Side chains at the interface of a minibinder and ribosomal protein uL22

The target was bacterial uL22, a protein of the large ribosomal subunit. The site considered here combined helices and loops bearing both hydrophobic and charged side chains with neighbouring strands rich in basic residues.

Target sequence: MEMLSKINNLSVAPRKVRLAADLIRGKKISEAKTQMQFLTKGVADIILKVLKSAEANAKHNFKIADTDNLIVSKIFVDEGKKLKRSRPRARGSAYLVRKRTSHTTLVLSAGPTSSLRSGSINSESKNK

The binder was a minibinder of 64 residues, with two helices joined by a short loop.

Starting sequence: SISEMIRITKDILRRLKSIENRVDDMIEEGEDGEIDEKLENLSQRLIMIKVALIAFVFYLMNQQ

Predicted complex (target, then binder):
Amino acid sequence: MEMLSKINNLSVAPRKVRLAADLIRGKKISEAKTQMQFLTKGVADIILKVLKSAEANAKHNFKIADTDNLIVSKIFVDEGKKLKRSRPRARGSAYLVRKRTSHTTLVLSAGPTSSLRSGSINSESKNK
Amino acid sequence: SISEMIRITKDILRRLKSIENRVDDMIEEGEDGEIDEKLENLSQRLIMIKVALIAFVFYLMNQQ
Repeated sequence: MEMLSKINNLSVAPRKVRLAADLIRGKKISEAKTQMQFLTKGVADIILKVLKSAEANAKHNFKIADTDNLIVSKIFVDEGKKLKRSRPRARGSAYLVRKRTSHTTLVLSAGPTSSLRSGSINSESKNK
Repeated sequence: SISEMIRITKDILRRLKSIENRVDDMIEEGEDGEIDEKLENLSQRLIMIKVALIAFVFYLMNQQ
């Protein structure tokens, strides 16, 4: 059972987001949130948004109440479109700046230690 | 000791976070395009260092 979340066209370089994605791959949501405290706000915000969206999907679509024990099973970052921005200059010339964007895809799954019972995908998400 | 290394590395991470936040603020202020590119490269290098240090801290915590 996999809970997918995707965020597109964010104005953050995919290399920066990919570094954070590599850090949290295989981690619980609670641990990933703790690690994001050490990262730059722009990158951390992206990862947190994707995690929150995946948590909402898990609660809504799969009725999992305790999402903190879900594992980031897959996360990958693709390069998005480069946004063009004009920066006004004092002497009347505009300066064109390209901003990199990224697409982040995250997949959550049940923890490796919580739902290994045969034939049970709807494992009980009990508080630990 | 491992506990001291963890504490020192976390302090370094907090200082790096402060520097990165200032770099991001400078980029948002709309400085010249050449300066923005250099600041973005700096930001990427800082994040690479932070990610390596975070992985190191969590590795050390698993050793205890």

All structures and outcomes below were computed, so they are plausible predictions that no measurement has confirmed. Each design was made from the best one so far, called the template, and compared with it. The first template was the starting sequence, which could not be placed reliably on the target.

Design 1 changed binder Lys17 to Ala in the first helix and Ala55 to Ser in the second; neither old residue had assignable contacts. Predicted affinity stayed about the same. The binder still lacked a dependable placement, leaving nothing to interpret, and neither replacement was kept.

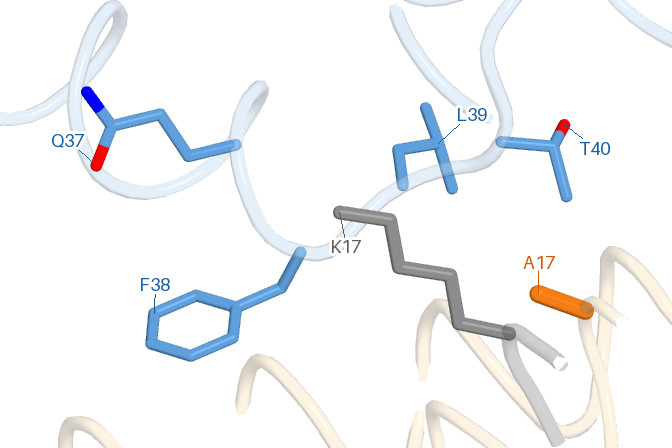
Binder Lys17 to Ala near target Gln37, Phe38, Leu39 and Thr40, with the old side chain gray, the new one orange and target residues blue. Here and below, any dashes link polar atoms that lie close in one sampled model; the text follows the consensus of the predictions, so the two can differ.

Design 2 changed binder Glu20 to Ser in the first helix and Gln44 to Thr in the second, again with no known prior contacts. With these in place, the binder was predicted to bind far better, and it became the template. It now had a defined position, with Thr44 against target Arg15 and Ser20 grazing target Thr40. Shorter side chains may have let the helices settle closer to the target, though the two contributions could not be separated.

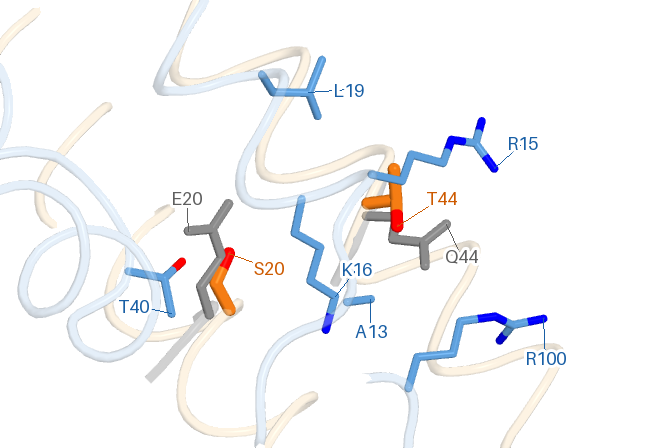
Binder Gln44 to Thr and Glu20 to Ser, with target Arg15, Lys16, Leu19 and Thr40.

Design 3 changed binder Thr44 to Ile, where the threonine rested on target Arg15. Incorporating it hardly altered computed affinity, and the template stood. Isoleucine reached both Arg15 and Lys16 of the target. Both side chains branch at the beta carbon, which may have made them interchangeable.

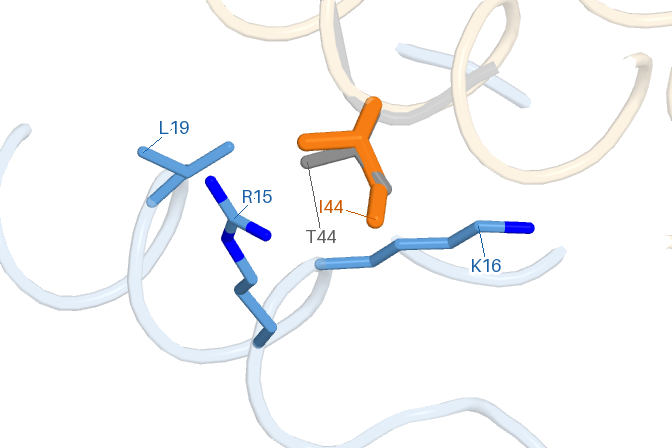
Binder Thr44 to Ile beside target Arg15, Lys16 and Leu19.

Design 4 changed binder Glu31 to Phe in the loop and Gly33 to Asn in the second helix. The glutamate had brushed target Arg89 and Tyr95, and the glycine backbone had hydrogen-bonded to that tyrosine. Modelled binding held about level, and the pair was set aside. Neither new residue kept a steady contact, and binder Glu28 lost its salt bridge to target Lys99, so these interactions seemed to contribute little.

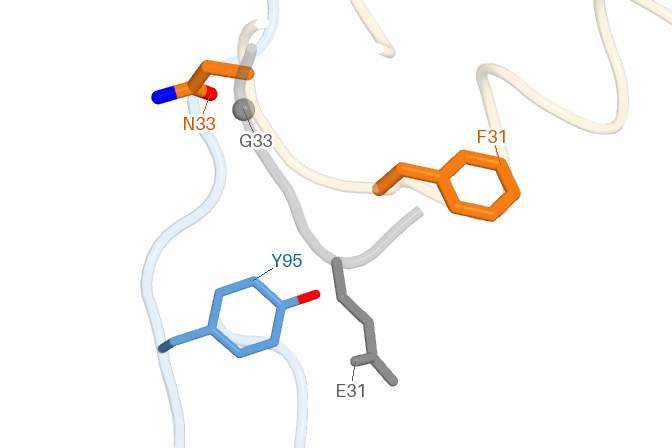
Binder Glu31 to Phe and Gly33 to Asn near target Tyr95.

Design 5 changed binder Glu31 to Gln and Glu40 to Gln. The former had lightly touched target Arg89 and Tyr95, while the latter, in the second helix, had formed a salt bridge with target Lys16. The replacements left expected affinity much as it was and were not retained. Gln31 skimmed target Tyr95 and Val97, and Gln40 hydrogen-bonded to target Lys16, perhaps making up for the lost charge pair.

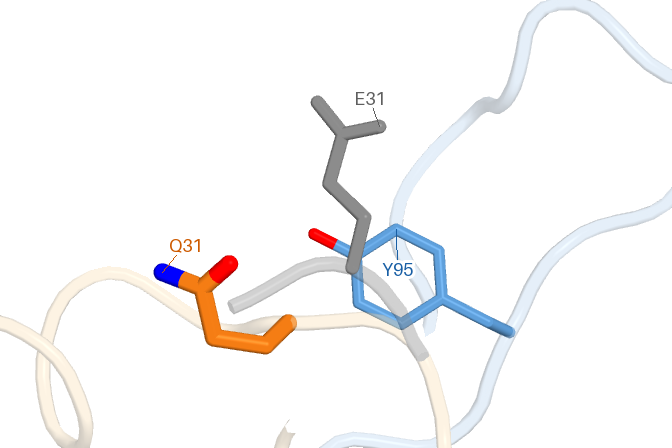
Binder Glu31 to Gln beside target Tyr95.

Design 6 changed binder Phe58 to Ser, late in the second helix, where the ring had lain across target Glu31, Thr34 and Gln35. Carrying serine, the binder was predicted to attach about as firmly, and the template was unchanged. A hydrogen bond from Ser58 to target Gln35 may have offset the lost packing on this polar patch.

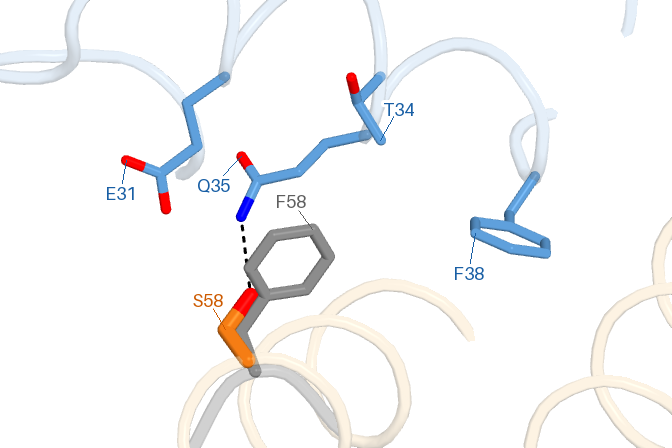
Binder Phe58 to Ser with target Glu31, Thr34, Gln35 and Phe38.

Design 7 changed binder Ser20 to Glu and, in the loop, Asp32 to Ser. The old residues had made glancing contact with target Thr40 and Tyr95, respectively. Predicted affinity worsened, and the pair was dropped. Ser32 had no lasting partner, whereas Glu20 packed against and hydrogen-bonded to target Thr40, and binder Lys50 gained a bond to the backbone of target Phe38. However, binder Lys17 left target Leu39, and binder Glu28 lost its links to target Arg87 and Lys99. Making room for glutamate may have shifted the binder, a reading consistent with design 2.

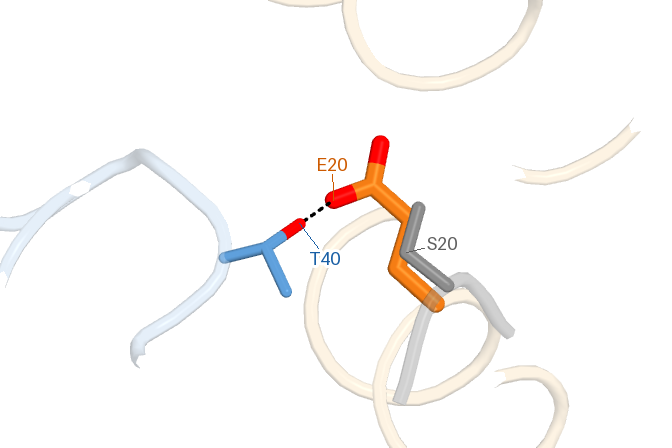
Binder Ser20 to Glu beside target Thr40.

Design 8 changed binder Leu13 to Tyr in the first helix, where leucine had sat against target Phe38. With tyrosine in place, the binder was expected to bind worse, so leucine stayed. Tyr13 still met target Phe38 and added a hydrogen bond to its backbone, but binder Lys10 lost contact with that residue, and binder Lys17 parted from target Gln37 and Leu39. The larger ring probably displaced its neighbours.

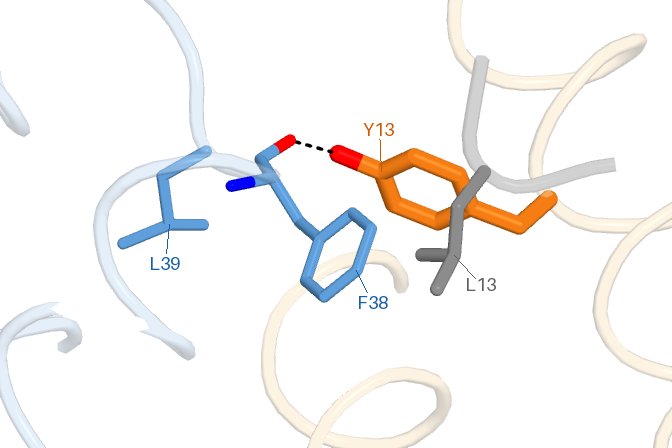
Binder Leu13 to Tyr near target Phe38 and Leu39.

Design 9 changed binder Val51 to Lys and Phe58 to Thr, both in the second helix. The valine had nestled against target Leu19 and Leu23, and the phenylalanine against target Glu31, Thr34 and Gln35. Incorporating the pair sharply reduced computed affinity, and it was discarded. No reliable complex emerged. A charge facing two leucines was a likely cause, but threonine, a poor helix former, could also have contributed.

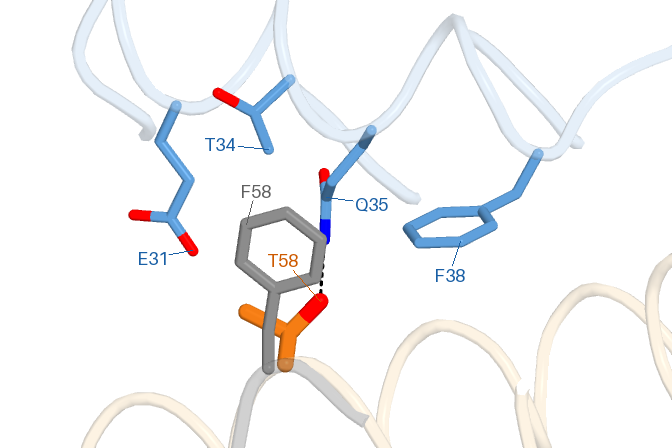
Binder Phe58 to Thr with target Glu31, Thr34, Gln35 and Phe38.

Design 10 changed binder Lys50 to Met in the second helix. The lysine had leaned on target Leu39 and hydrogen-bonded to target Thr40. Predicted binding improved, and this design became the template. Met50 kept the leucine contact, while binder Ser20 now supplied a hydrogen bond to target Thr40. Methionine plausibly offered similar reach without the cost of holding a charge beside a hydrophobic residue.

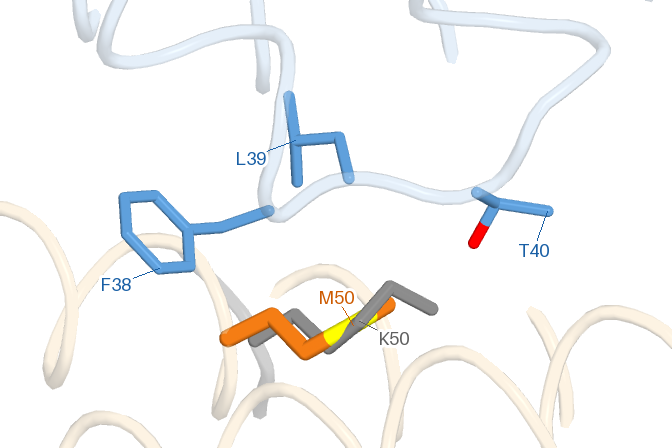
Binder Lys50 to Met beside target Phe38, Leu39 and Thr40.

Design 11 changed binder Leu13 to Phe and Lys17 to Arg. The leucine had contacted target Phe38, and the lysine had lain along target Leu39 while bonding to the backbone of target Gln37. The replacements greatly weakened predicted affinity and were not kept. The binder's position became uncertain. Crowding by the ring, as suspected for tyrosine, was one possible explanation.

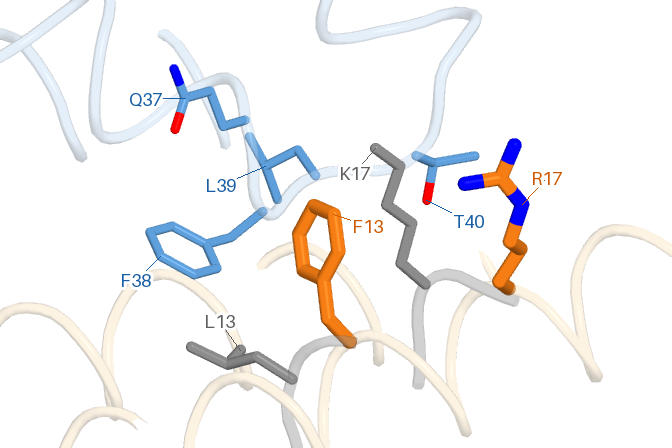
Binder Lys17 to Arg and Leu13 to Phe, laid onto the template's pose, with target Gln37, Phe38, Leu39 and Thr40.

Design 12 changed binder Lys17 to Arg and Glu29 to His. The lysine had engaged target Gln37 and Leu39, and the glutamate, ending the first helix, had just reached target Arg87. Carrying both, the binder was expected to attach with similar firmness, and the template stood. Arg17 preserved the lysine's contacts and added target Phe38, while His29 remained marginal. This tolerance of arginine pointed to Phe13 as the trouble in design 11.

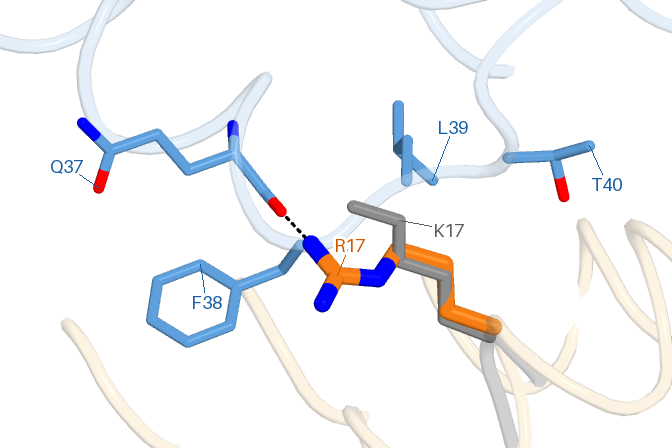
Binder Lys17 to Arg near target Gln37, Phe38, Leu39 and Thr40.

Design 13 changed binder Leu13 to Ile and Glu31 to Asp, where the old residues had packed against target Phe38 and brushed target Arg89, respectively. Modelled affinity fell steeply, and neither was retained. There was no trustworthy complex to inspect. Since binder position 31 had tolerated other replacements, the different branching of isoleucine was the likelier cause.

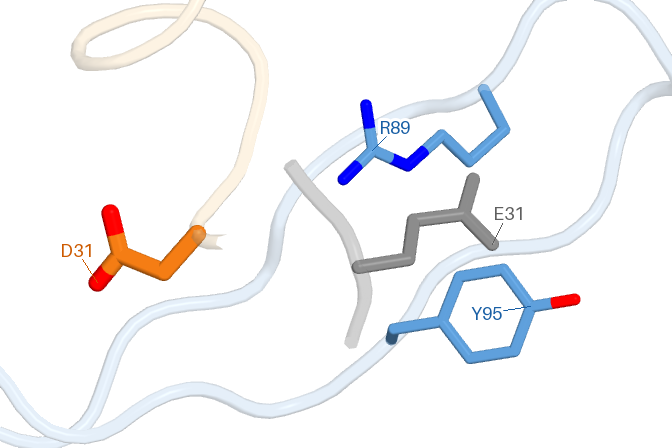
Binder Glu31 to Asp, laid onto the template's pose, near target Arg89 and Tyr95.

Design 14 changed binder Ile27 to Trp in the first helix and Thr44 to Asn. The isoleucine had grazed target Lys16, and the threonine had rested on target Arg15. With these in place, the binder was predicted to bind far worse, and the template remained. It could no longer be placed with confidence, so contacts could not show whether tryptophan's bulk, asparagine's shape or both were responsible.

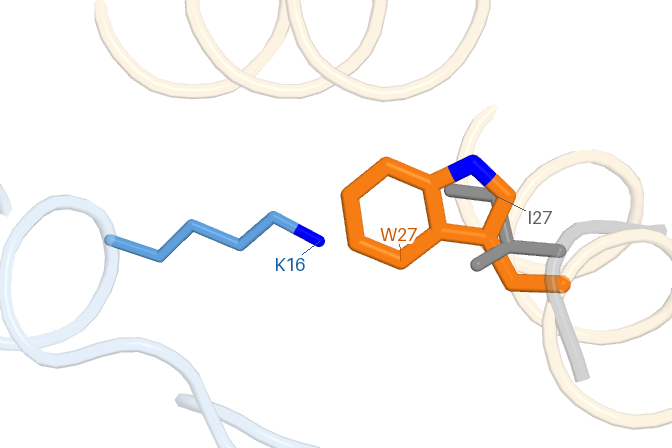
Binder Ile27 to Trp, laid onto the template's pose, beside target Lys16.

Design 15 changed binder Leu13 to Phe and Asn21 to Glu, both in the first helix. The leucine had met target Phe38, and the asparagine had packed against target Lys41 and bonded to its backbone. Incorporating them greatly reduced expected affinity, and both were dropped. Again no dependable pose was found. Phe13 was already suspect, so the effect of Glu21 remained unknown.

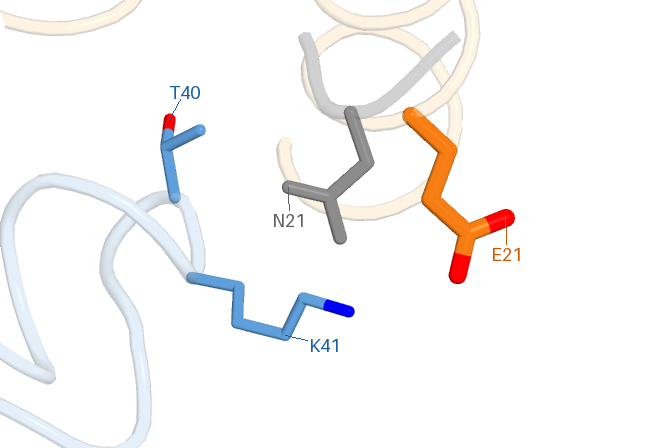
Binder Asn21 to Glu, laid onto the template's pose, near target Thr40 and Lys41.

Design 16 changed binder Leu13 to Phe and Glu28 to Ile. The leucine had adjoined target Phe38, while the glutamate, late in the first helix, only skimmed target Arg85 and Lys99 in this template. Computed binding became far worse, and the pair was set aside. The binder again had no settled position. Every design containing Phe13 had behaved this way, implicating the ring, although it was never tested alone.

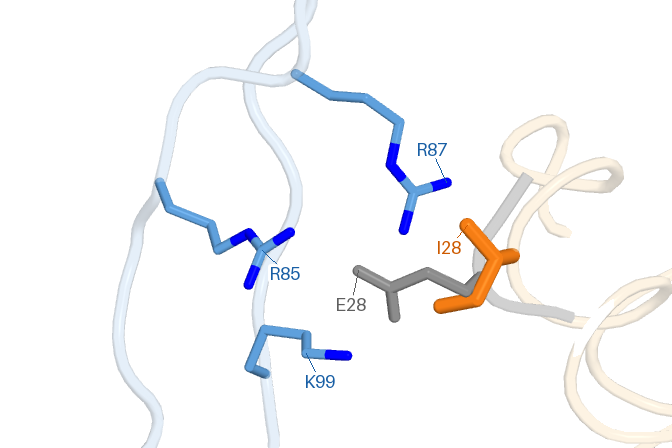
Binder Glu28 to Ile, laid onto the template's pose, with target Arg85, Arg87 and Lys99.

Design 17 changed binder Ala55 to Arg and Val57 to Leu in the second helix. The alanine had scarcely reached target Leu23, and the valine had no consistent partner. The replacements greatly improved predicted affinity, giving a new template. Arg55 packed against target Leu23, and Leu57 against target Phe38. The longer side chains probably covered more hydrophobic surface, arginine through its carbon stem, but neither could be credited alone.

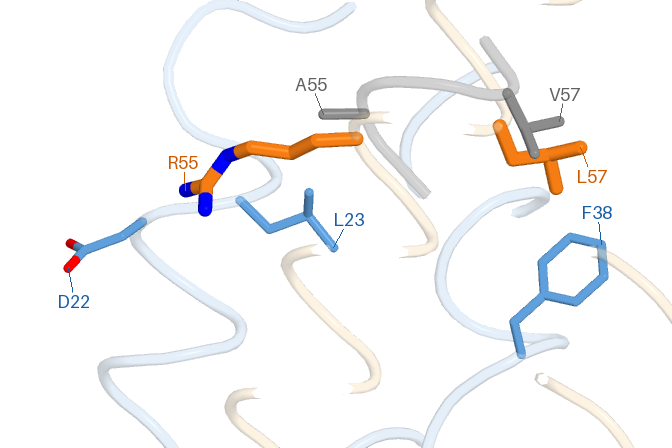
Binder Ala55 to Arg and Val57 to Leu with target Asp22, Leu23 and Phe38.

Design 18 changed binder Glu40 to Leu and Phe58 to Thr. The glutamate had paired with target Lys16, and the ring had covered target Glu31, Thr34 and Gln35. Carrying these, the binder was predicted to attach far less firmly, and they were not kept. Leu40 touched target Arg100 instead, Thr58 hydrogen-bonded to target Gln35, and binder Glu31 lost its packing against target Arg89. Depriving target Lys16 of a polar partner may have been costly, but Thr58, shared with design 9, was also suspect.

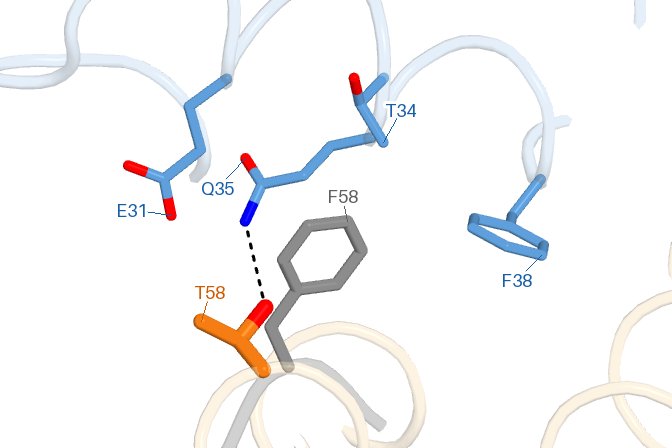
Binder Phe58 to Thr near target Glu31, Thr34, Gln35 and Phe38.

The best overall was design 17, which ranked far above the start and had a confidently predicted interface. It carried Glu20 to Ser, Gln44 to Thr, Lys50 to Met, Ala55 to Arg and Val57 to Leu.

Final sequence: SISEMIRITKDILRRLKSISNRVDDMIEEGEDGEIDEKLENLSTRLIMIMVALIRFLFYLMNQQ

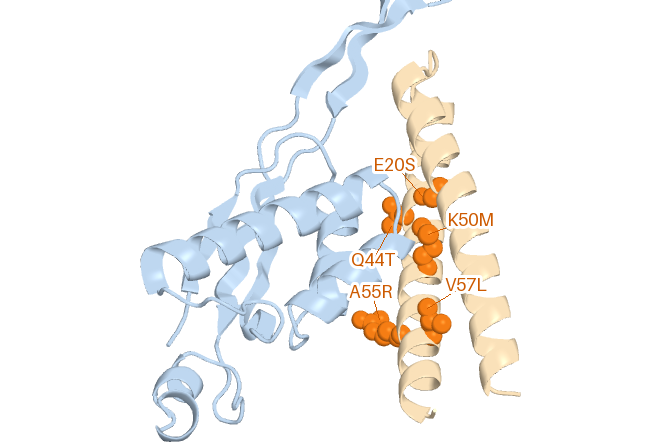
The whole final complex, with the target pale blue, the binder pale orange and side chains differing from the start as orange spheres.

The predictions favored a binder that covered target Leu19, Leu23, Phe38 and Leu39 with nonpolar surface. The second helix supplied Ile47, Met48, Met50, Val51, Ile54 and Leu57, helped by the long side chain of Arg55. The first helix contributed Lys10, a leucine at 13, and lysine or arginine at 17. Small serine suited binder position 20 beside target Thr40, threonine or isoleucine suited 44 beside target Arg15, and either phenylalanine or serine served at 58.

Around that core, the favored design met target Lys16 with polar groups from binder Asp24, Ser43 and Glu40, the last replaceable by glutamine. Contacts from the binder's loop region to the target's strands appeared more forgiving. The predictions argued against aromatic rings at binder position 13, and probably isoleucine too. On the weaker evidence of paired replacements, they also argued against glutamate at 20, leucine at 40, lysine at 51, threonine at 58, and tryptophan at 27 together with asparagine at 44.